Student: Which surface of the target does this binder cover?

Tutor: Mainly a helix bearing both charged and hydrophobic side chains, plus neighbouring strands and loops. The target is an AbrB/MazE/SpoVT family DNA-binding domain-containing protein from Chloroflexota. All structures and binding effects here are computed estimates, not measurements.

Student: The target sequence is: MERAHQTISGDGLQIPLPLMQRYGLQPGAQVVLELGVEGIRVLPALAHRAKIESRALRHLLRHLGDAVTIEARQREDAWRVTVFASDSLRPIGELIYDLAGDFLEKPSTPLETMRRRAVEVMGDQ

The starting minibinder, of 94 residues, is: QALEELRAFNRLLRRADPEARQRAIEIIKRFARRNPLFGEEQLEQIEQFDRQDDDEKRLIIKIGFHAIANIIEFDPENAADARAALDELFAALR

Modelled complex:
Amino acid sequence: MERAHQTISGDGLQIPLPLMQRYGLQPGAQVVLELGVEGIRVLPALAHRAKIESRALRHLLRHLGDAVTIEARQREDAWRVTVFASDSLRPIGELIYDLAGDFLEKPSTPLETMRRRAVEVMGDQ
Amino acid sequence: QALEELRAFNRLLRRADPEARQRAIEIIKRFARRNPLFGEEQLEQIEQFDRQDDDEKRLIIKIGFHAIANIIEFDPENAADARAALDELFAALR
């Protein structure tokens, strides 16, 4: 564990660029701030994207197995994970996560709907 | 292209025997240790790999593939190393 001492200014918290670059963060890179009761964590946006994708793939495994592909896209207020059956370019639904990475059931396509669509896509081949 | 490559990977992964899966996870472990962009959840899953059933083992490898592929697409500084790791993964599963 490394520790660094920094001072908050009128422009907020500044992290020295050399320190950021040791963690693979270049100017222009995106980060996620996780705000909690114990403090603030700064995470690379790509690690956060990978977390979303992992959660989506685990959610799908129980109902659709491992024959699906996903594509995650961040929107202004949520993550949208589009789900594709097997080798099809035709989407069968989507899973929605809030920006923190928690699943939002109501806007998401129900798993049974995606299961039915996956069967239809495979049968149409 | 990234989606097409993911589909090709999925086909190889579904047919991979346990030895191929072990080769794949070792590649992912080596890359993850060098790359701070892997998240804590993924690192924990990777460390628990040997305790998991076959479905979970394939899932962990697939998740590793996604994380490395994201680096190729979105992190030019690390893209060459990530590309090499993906090429090794394809070779490990053939």

In binder helix 4, Asn70 rests against target Arg49 and hydrogen-bonds to Glu53. Tell me if N70D compromises binding.

Tutor: It doesn't; predicted binding strengthens, making this the current lead. Aspartate may suit target Arg49, but it sits near the like charge of Glu53, so the cause is unclear. Elsewhere, binder Glu4 reaches target Leu89, and binder Arg14 forms a salt bridge with target Asp87.

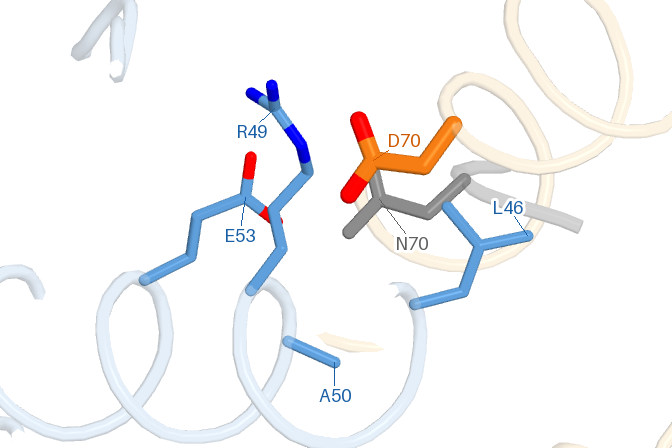
N70D, with the old side chain gray, the new one orange, and target Leu46, Arg49, Ala50 and Glu53 blue. Here and below, any dashes link polar atoms that lie close in one sampled model; only those that persist from model to model count as bonds in the text.

Student: Does R14Q, replacing that bridging arginine, bring about stronger binding than the current lead's?

Tutor: No; modelled binding is about equal, so the lead stays. Glutamine hydrogen-bonds to target Asp66, perhaps offsetting the lost bridge.

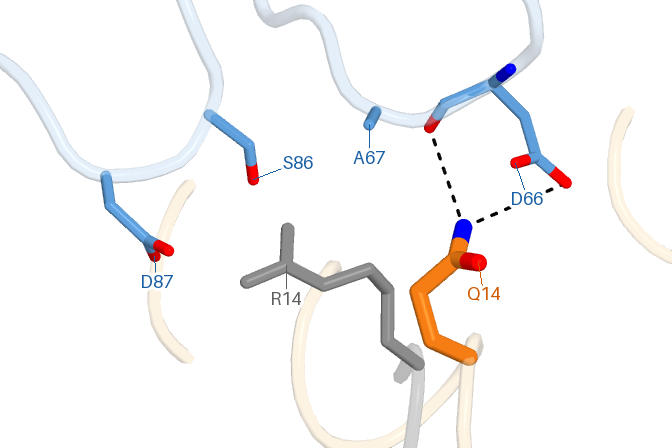
R14Q near target Asp66 and Asp87.

Student: Binder Glu4 touches target Leu89, and binder His66 lies against target Leu57 and Ile70. I'd welcome your opinion on whether E4K/H66R pushes affinity up or down.

Tutor: Down, by prediction. Binder Lys4 finds no steady partner, while Arg66 trades the hydrophobic contacts for a salt bridge with target Glu53. Helix 1 of the binder also loses contacts with target Phe84 and Asp87. Either replacement could be responsible.

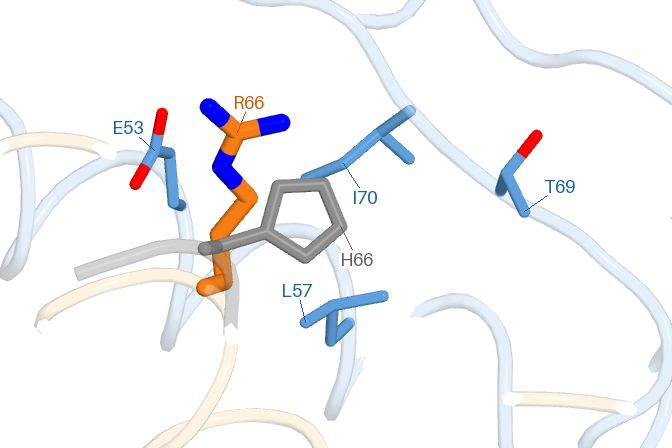
H66R among target Glu53, Leu57 and Ile70.

Student: Binder Lys62 touches target Leu57 and hydrogen-bonds to the backbone of Asp66 and Val68. Tell me if changing it along with that histidine, in K62R/H66M, compromises binding.

Tutor: No, computed binding improves, and both replacements join the current lead. Binder Arg62 bonds to the backbone of target Val68, and Met66 settles against target Glu53 and Ile70. Flexible, uncharged methionine may suit this partly hydrophobic patch, though neither replacement can take the credit alone.

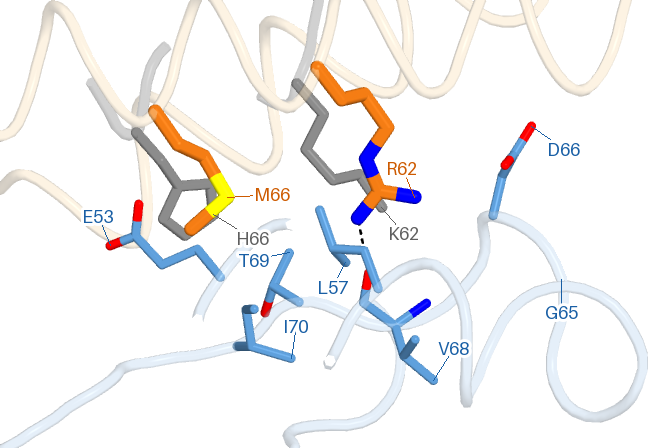
K62R/H66M with target Glu53, Leu57, Val68 and Ile70.

Student: Does R62A, replacing the arginine bonded to target Val68, give stronger binding?

Tutor: No, predicted binding is far weaker, and the binder cannot be placed with confidence. Alanine's side chain is short and donates no hydrogen bond, so an anchor has probably gone.

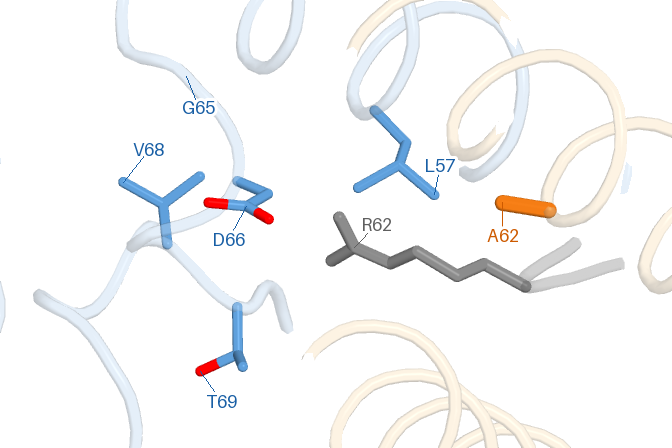
R62A beside target Leu57, Asp66 and Val68.

Student: Binder Ala91, in helix 5, has no lasting target contact. Does A91E push affinity up or down?

Tutor: Neither direction, the prediction suggests. Glutamate finds no partner either, as seems natural away from the interface.

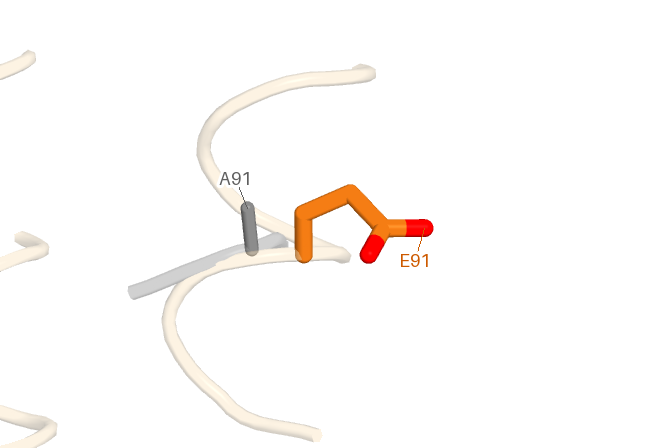
A91E, with no target residue close enough to show.

Student: Binder Asn10, in helix 1, also lacks a steady partner. Tell me if N10L compromises binding.

Tutor: Yes, modelled binding suffers. Leucine only grazes target Thr69, and contacts shift elsewhere, with binder Gln42 leaving target Lys51 and Ser54. The local contacts don't explain the loss.

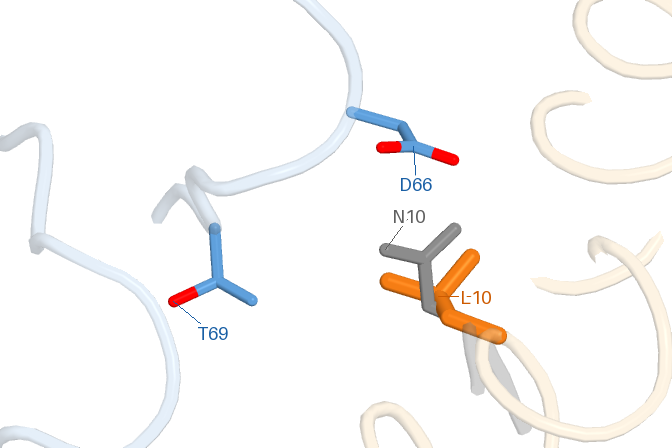
N10L near target Asp66 and Thr69.

Student: Binder Arg58 forms a salt bridge with target Asp66, and binder Ile71 brushes target Leu46. Does R58E/I71L bind more strongly than the current lead?

Tutor: No, it is expected to bind far more weakly. Binder Leu71 rests on target Leu46, but Glu58 puts negative charge beside target Asp66, and binder Glu40 loses its bridge to target Arg41. Turning attraction into repulsion is the likely cause, although this mutant doesn't isolate it.

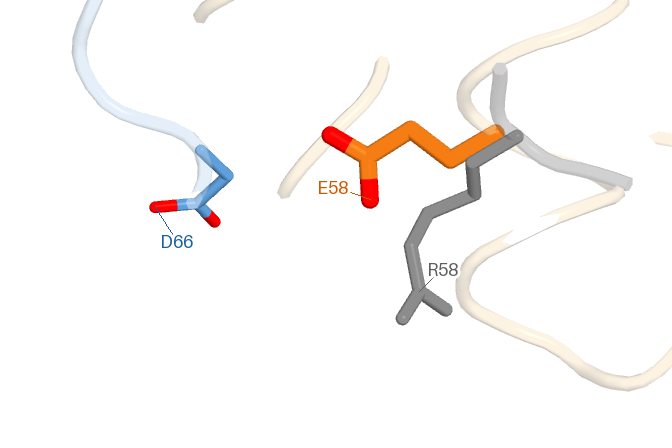
R58E beside target Asp66.

Student: Binder Gln45, in helix 3, leans on target Arg58 and hydrogen-bonds to it. Which way does Q45M move affinity?

Tutor: Neither way, as computed. Methionine merely skims target Ser54 and Arg58, so that hydrogen bond seems dispensable.

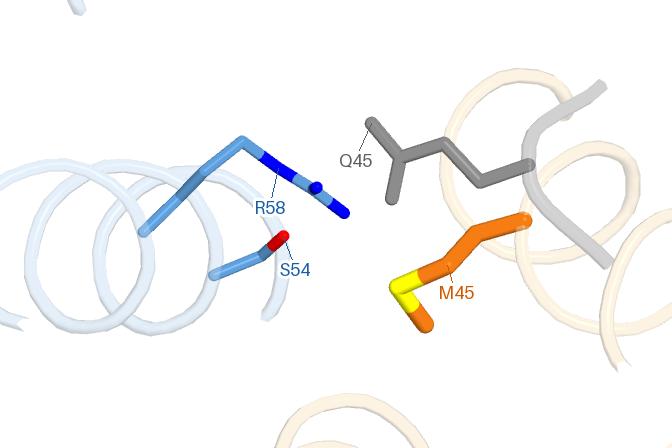
Q45M with target Ser54 and Arg58.

Student: Binder Asp70 still sits against target Arg49, near Glu53. Tell me if reverting it with D70N compromises binding.

Tutor: No, predicted binding is intact. Asparagine keeps the contact with target Arg49 and regains the hydrogen bond to Glu53. Aspartate's earlier advantage may depend on the surrounding sequence, but it stays in the current lead.

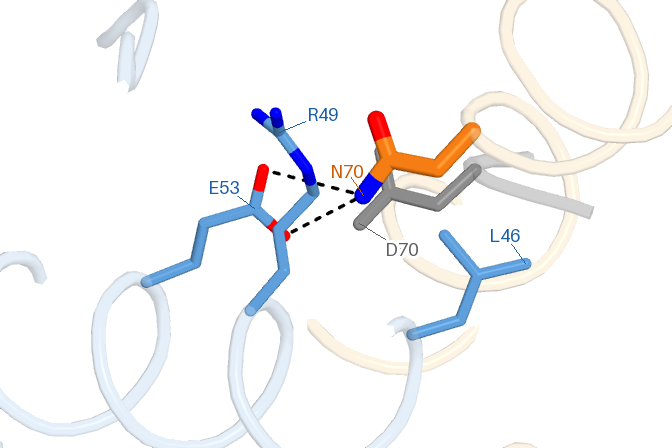
D70N with target Leu46, Arg49 and Glu53.

Student: Binder Arg7 touches target Asp87 and bonds to the backbone of Ser86, Asp87 and Ser88, while binder Arg62 holds target Val68. Does R7K/R62Q strengthen binding?

Tutor: No, modelled binding falls sharply. Lysine keeps the bonds to target Ser86 and Ser88 and reaches Thr69. Glutamine touches target Leu57 but loses the bond to Val68, possibly for lack of reach.

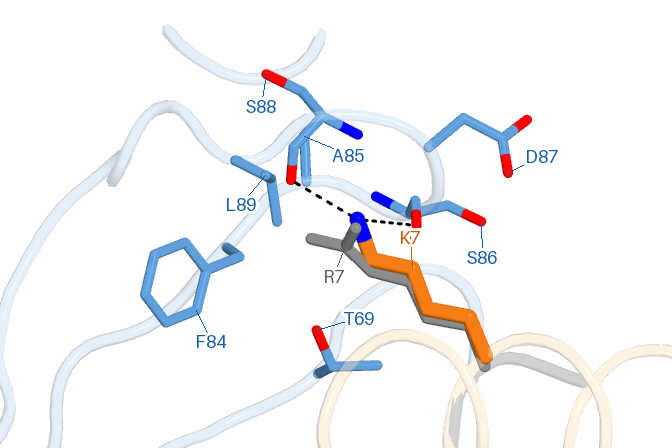
R7K near target Thr69, Ser86, Asp87 and Ser88.

Student: What about R7K alone, at that same target loop: up or down?

Tutor: Neither, in the prediction. Lysine makes the same contacts as in the double mutant, which points to R62Q as the source of that large loss.

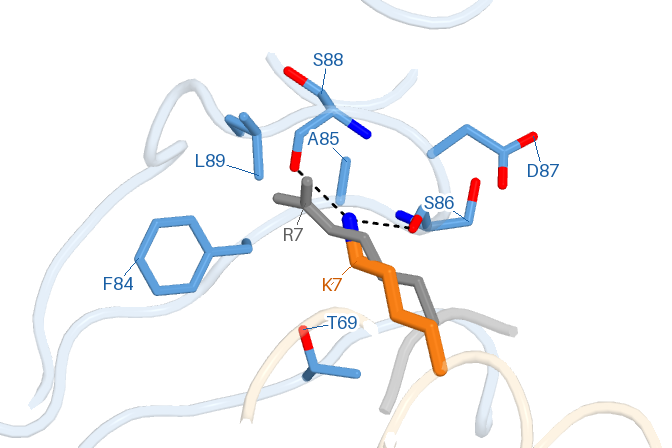
R7K with target Thr69 and the stretch from Phe84 to Leu89.

Student: Tell me if R7M, replacing the same loop-binding arginine, compromises binding.

Tutor: It doesn't; computed binding strengthens, and this mutant becomes the current lead. Methionine gives up the backbone bonds and nestles against target Thr69, Phe84, Asp87 and Leu89, while binder Leu3 also gains target Leu89. Covering this hydrophobic patch appears more valuable than bonding to the loop.

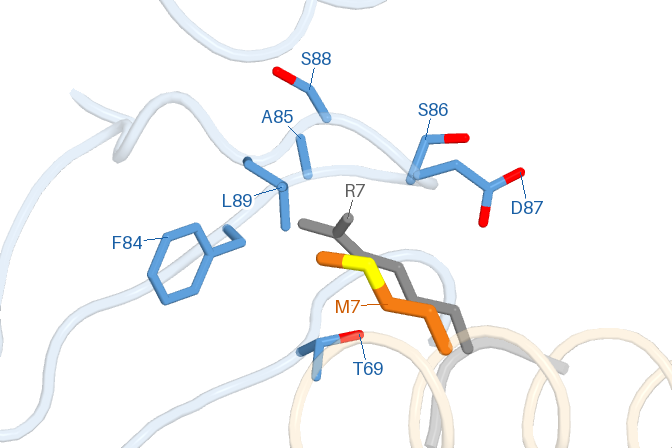
R7M among target Thr69, Phe84, Asp87 and Leu89.

Student: Binder Asn10 now grazes target Val68, and Leu37, in a binder loop, brushes target Leu46 and Ala47. Does N10R/L37H bring stronger binding?

Tutor: No, predicted binding weakens. Histidine rests on target Leu46, and arginine touches target Ala67, bridges to Asp87 and bonds to the backbone of Asp66. However, binder Arg62 loses the bond it makes to that same backbone in the current lead.

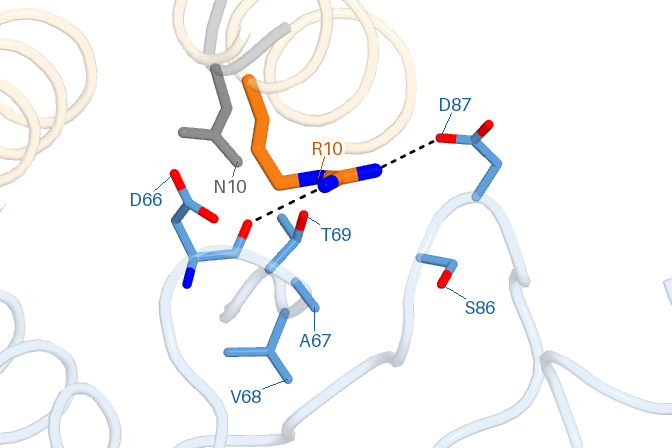
N10R near target Asp66, Ala67 and Asp87.

Student: I'd welcome your opinion on replacing only that lightly engaged asparagine. Does N10R push affinity up or down?

Tutor: Down, as modelled, so the loss doesn't require L37H. The new arginine again engages target Asp66 and Asp87, and binder Arg62 again loses its bond to Asp66. The two arginines may compete, so that added contacts cost a more useful one.

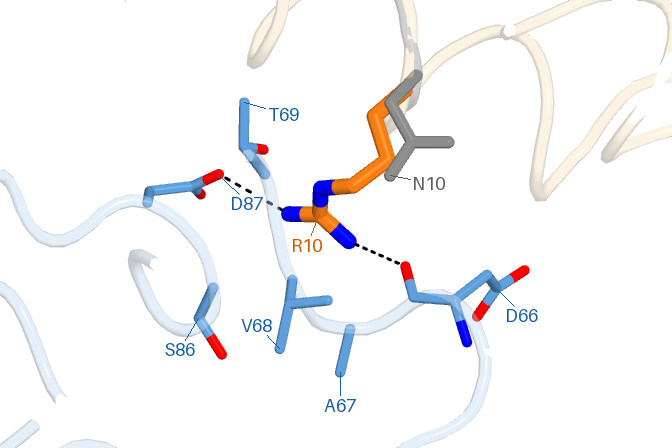
N10R with target Asp66, Ala67, Ser86 and Asp87.

Student: Binder Glu40 hardly reaches target Arg41, and binder Glu56 forms a salt bridge with target Arg58. Tell me if E40M/E56D compromises binding.

Tutor: No, expected binding is about the same. Methionine lies against target Arg41, and the shorter aspartate keeps the bridge, which probably explains the tolerance.

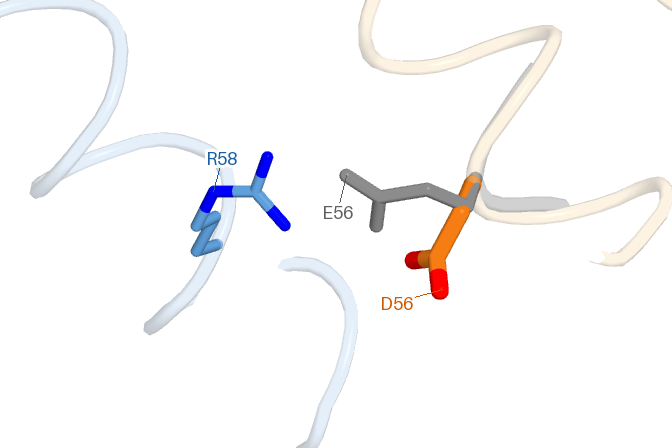
E56D beside target Arg58.

Student: Binder Leu59 fits against target Leu57, Arg58 and Leu61, and binder Phe74 against target Leu46 and Arg49. Does L59W/F74Q bind more strongly than the current lead?

Tutor: No, predicted binding is much weaker. Tryptophan keeps leucine's partners and adds target Ser54, while glutamine retains only target Leu46. Hydrogen bonds vanish between binder Gln45 and target Arg58, and between binder Arg62 and target Asp66. Crowding by tryptophan, loss of the phenyl ring, or both could be responsible.

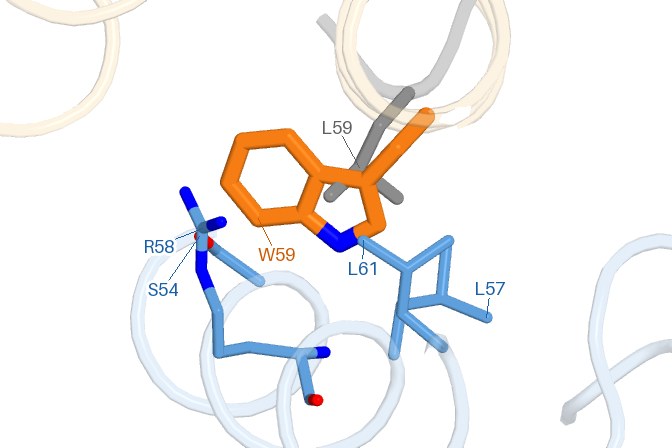
L59W among target Ser54, Leu57, Arg58 and Leu61.

Student: Binder Leu37 skims target Leu46 and Ala47, and binder Ile60 just reaches target Arg58. Does L37S/I60M move affinity up or down?

Tutor: Neither direction, it seems from the prediction. Serine touches target Leu46, and methionine has no steady partner. Both original contacts were marginal and presumably contribute little.

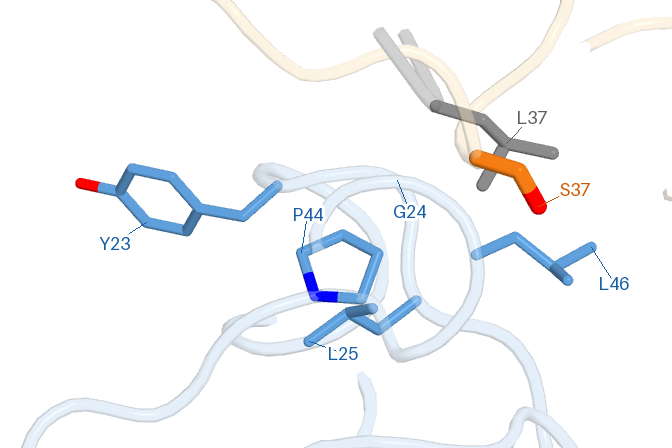
L37S near target Tyr23, Pro44 and Leu46.

Student: Which design comes out best overall?

Tutor: The one carrying R7M/K62R/H66M/N70D. It is predicted to bind far better than the start, with a confidently modelled interface. Its sequence is: QALEELMAFNRLLRRADPEARQRAIEIIKRFARRNPLFGEEQLEQIEQFDRQDDDEKRLIIRIGFMAIADIIEFDPENAADARAALDELFAALR

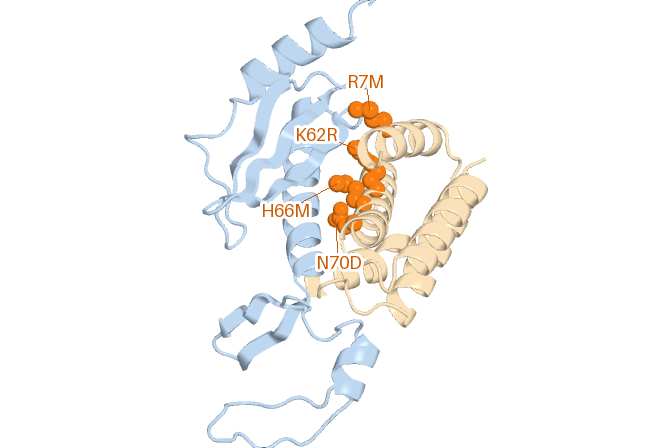
The final complex, with the target pale blue, the binder pale orange, and side chains that differ from the start as orange spheres.

Student: What does this target want from a binder?

Tutor: The predictions favor an interface carried by binder helices 4 and 1. Position 62 needs a long, positive hydrogen-bond donor that reaches the target backbone at Asp66 and Val68. Methionine at 7 suits the patch around target Phe84 and Leu89, and methionine at 66 does well alongside Arg62. On evidence from paired replacements only, the predictions also favor keeping binder Arg58 opposite target Asp66, and hydrophobic Leu59 and Phe74 against the target helix. Binder position 70 accepts aspartate or asparagine, while 14, 37, 40, 45, 56, 60 and 91 tolerate the replacements tried.

The things to avoid appear to be a shorter, neutral side chain at binder position 62, leucine or arginine at 10, and probably negative charge at 58.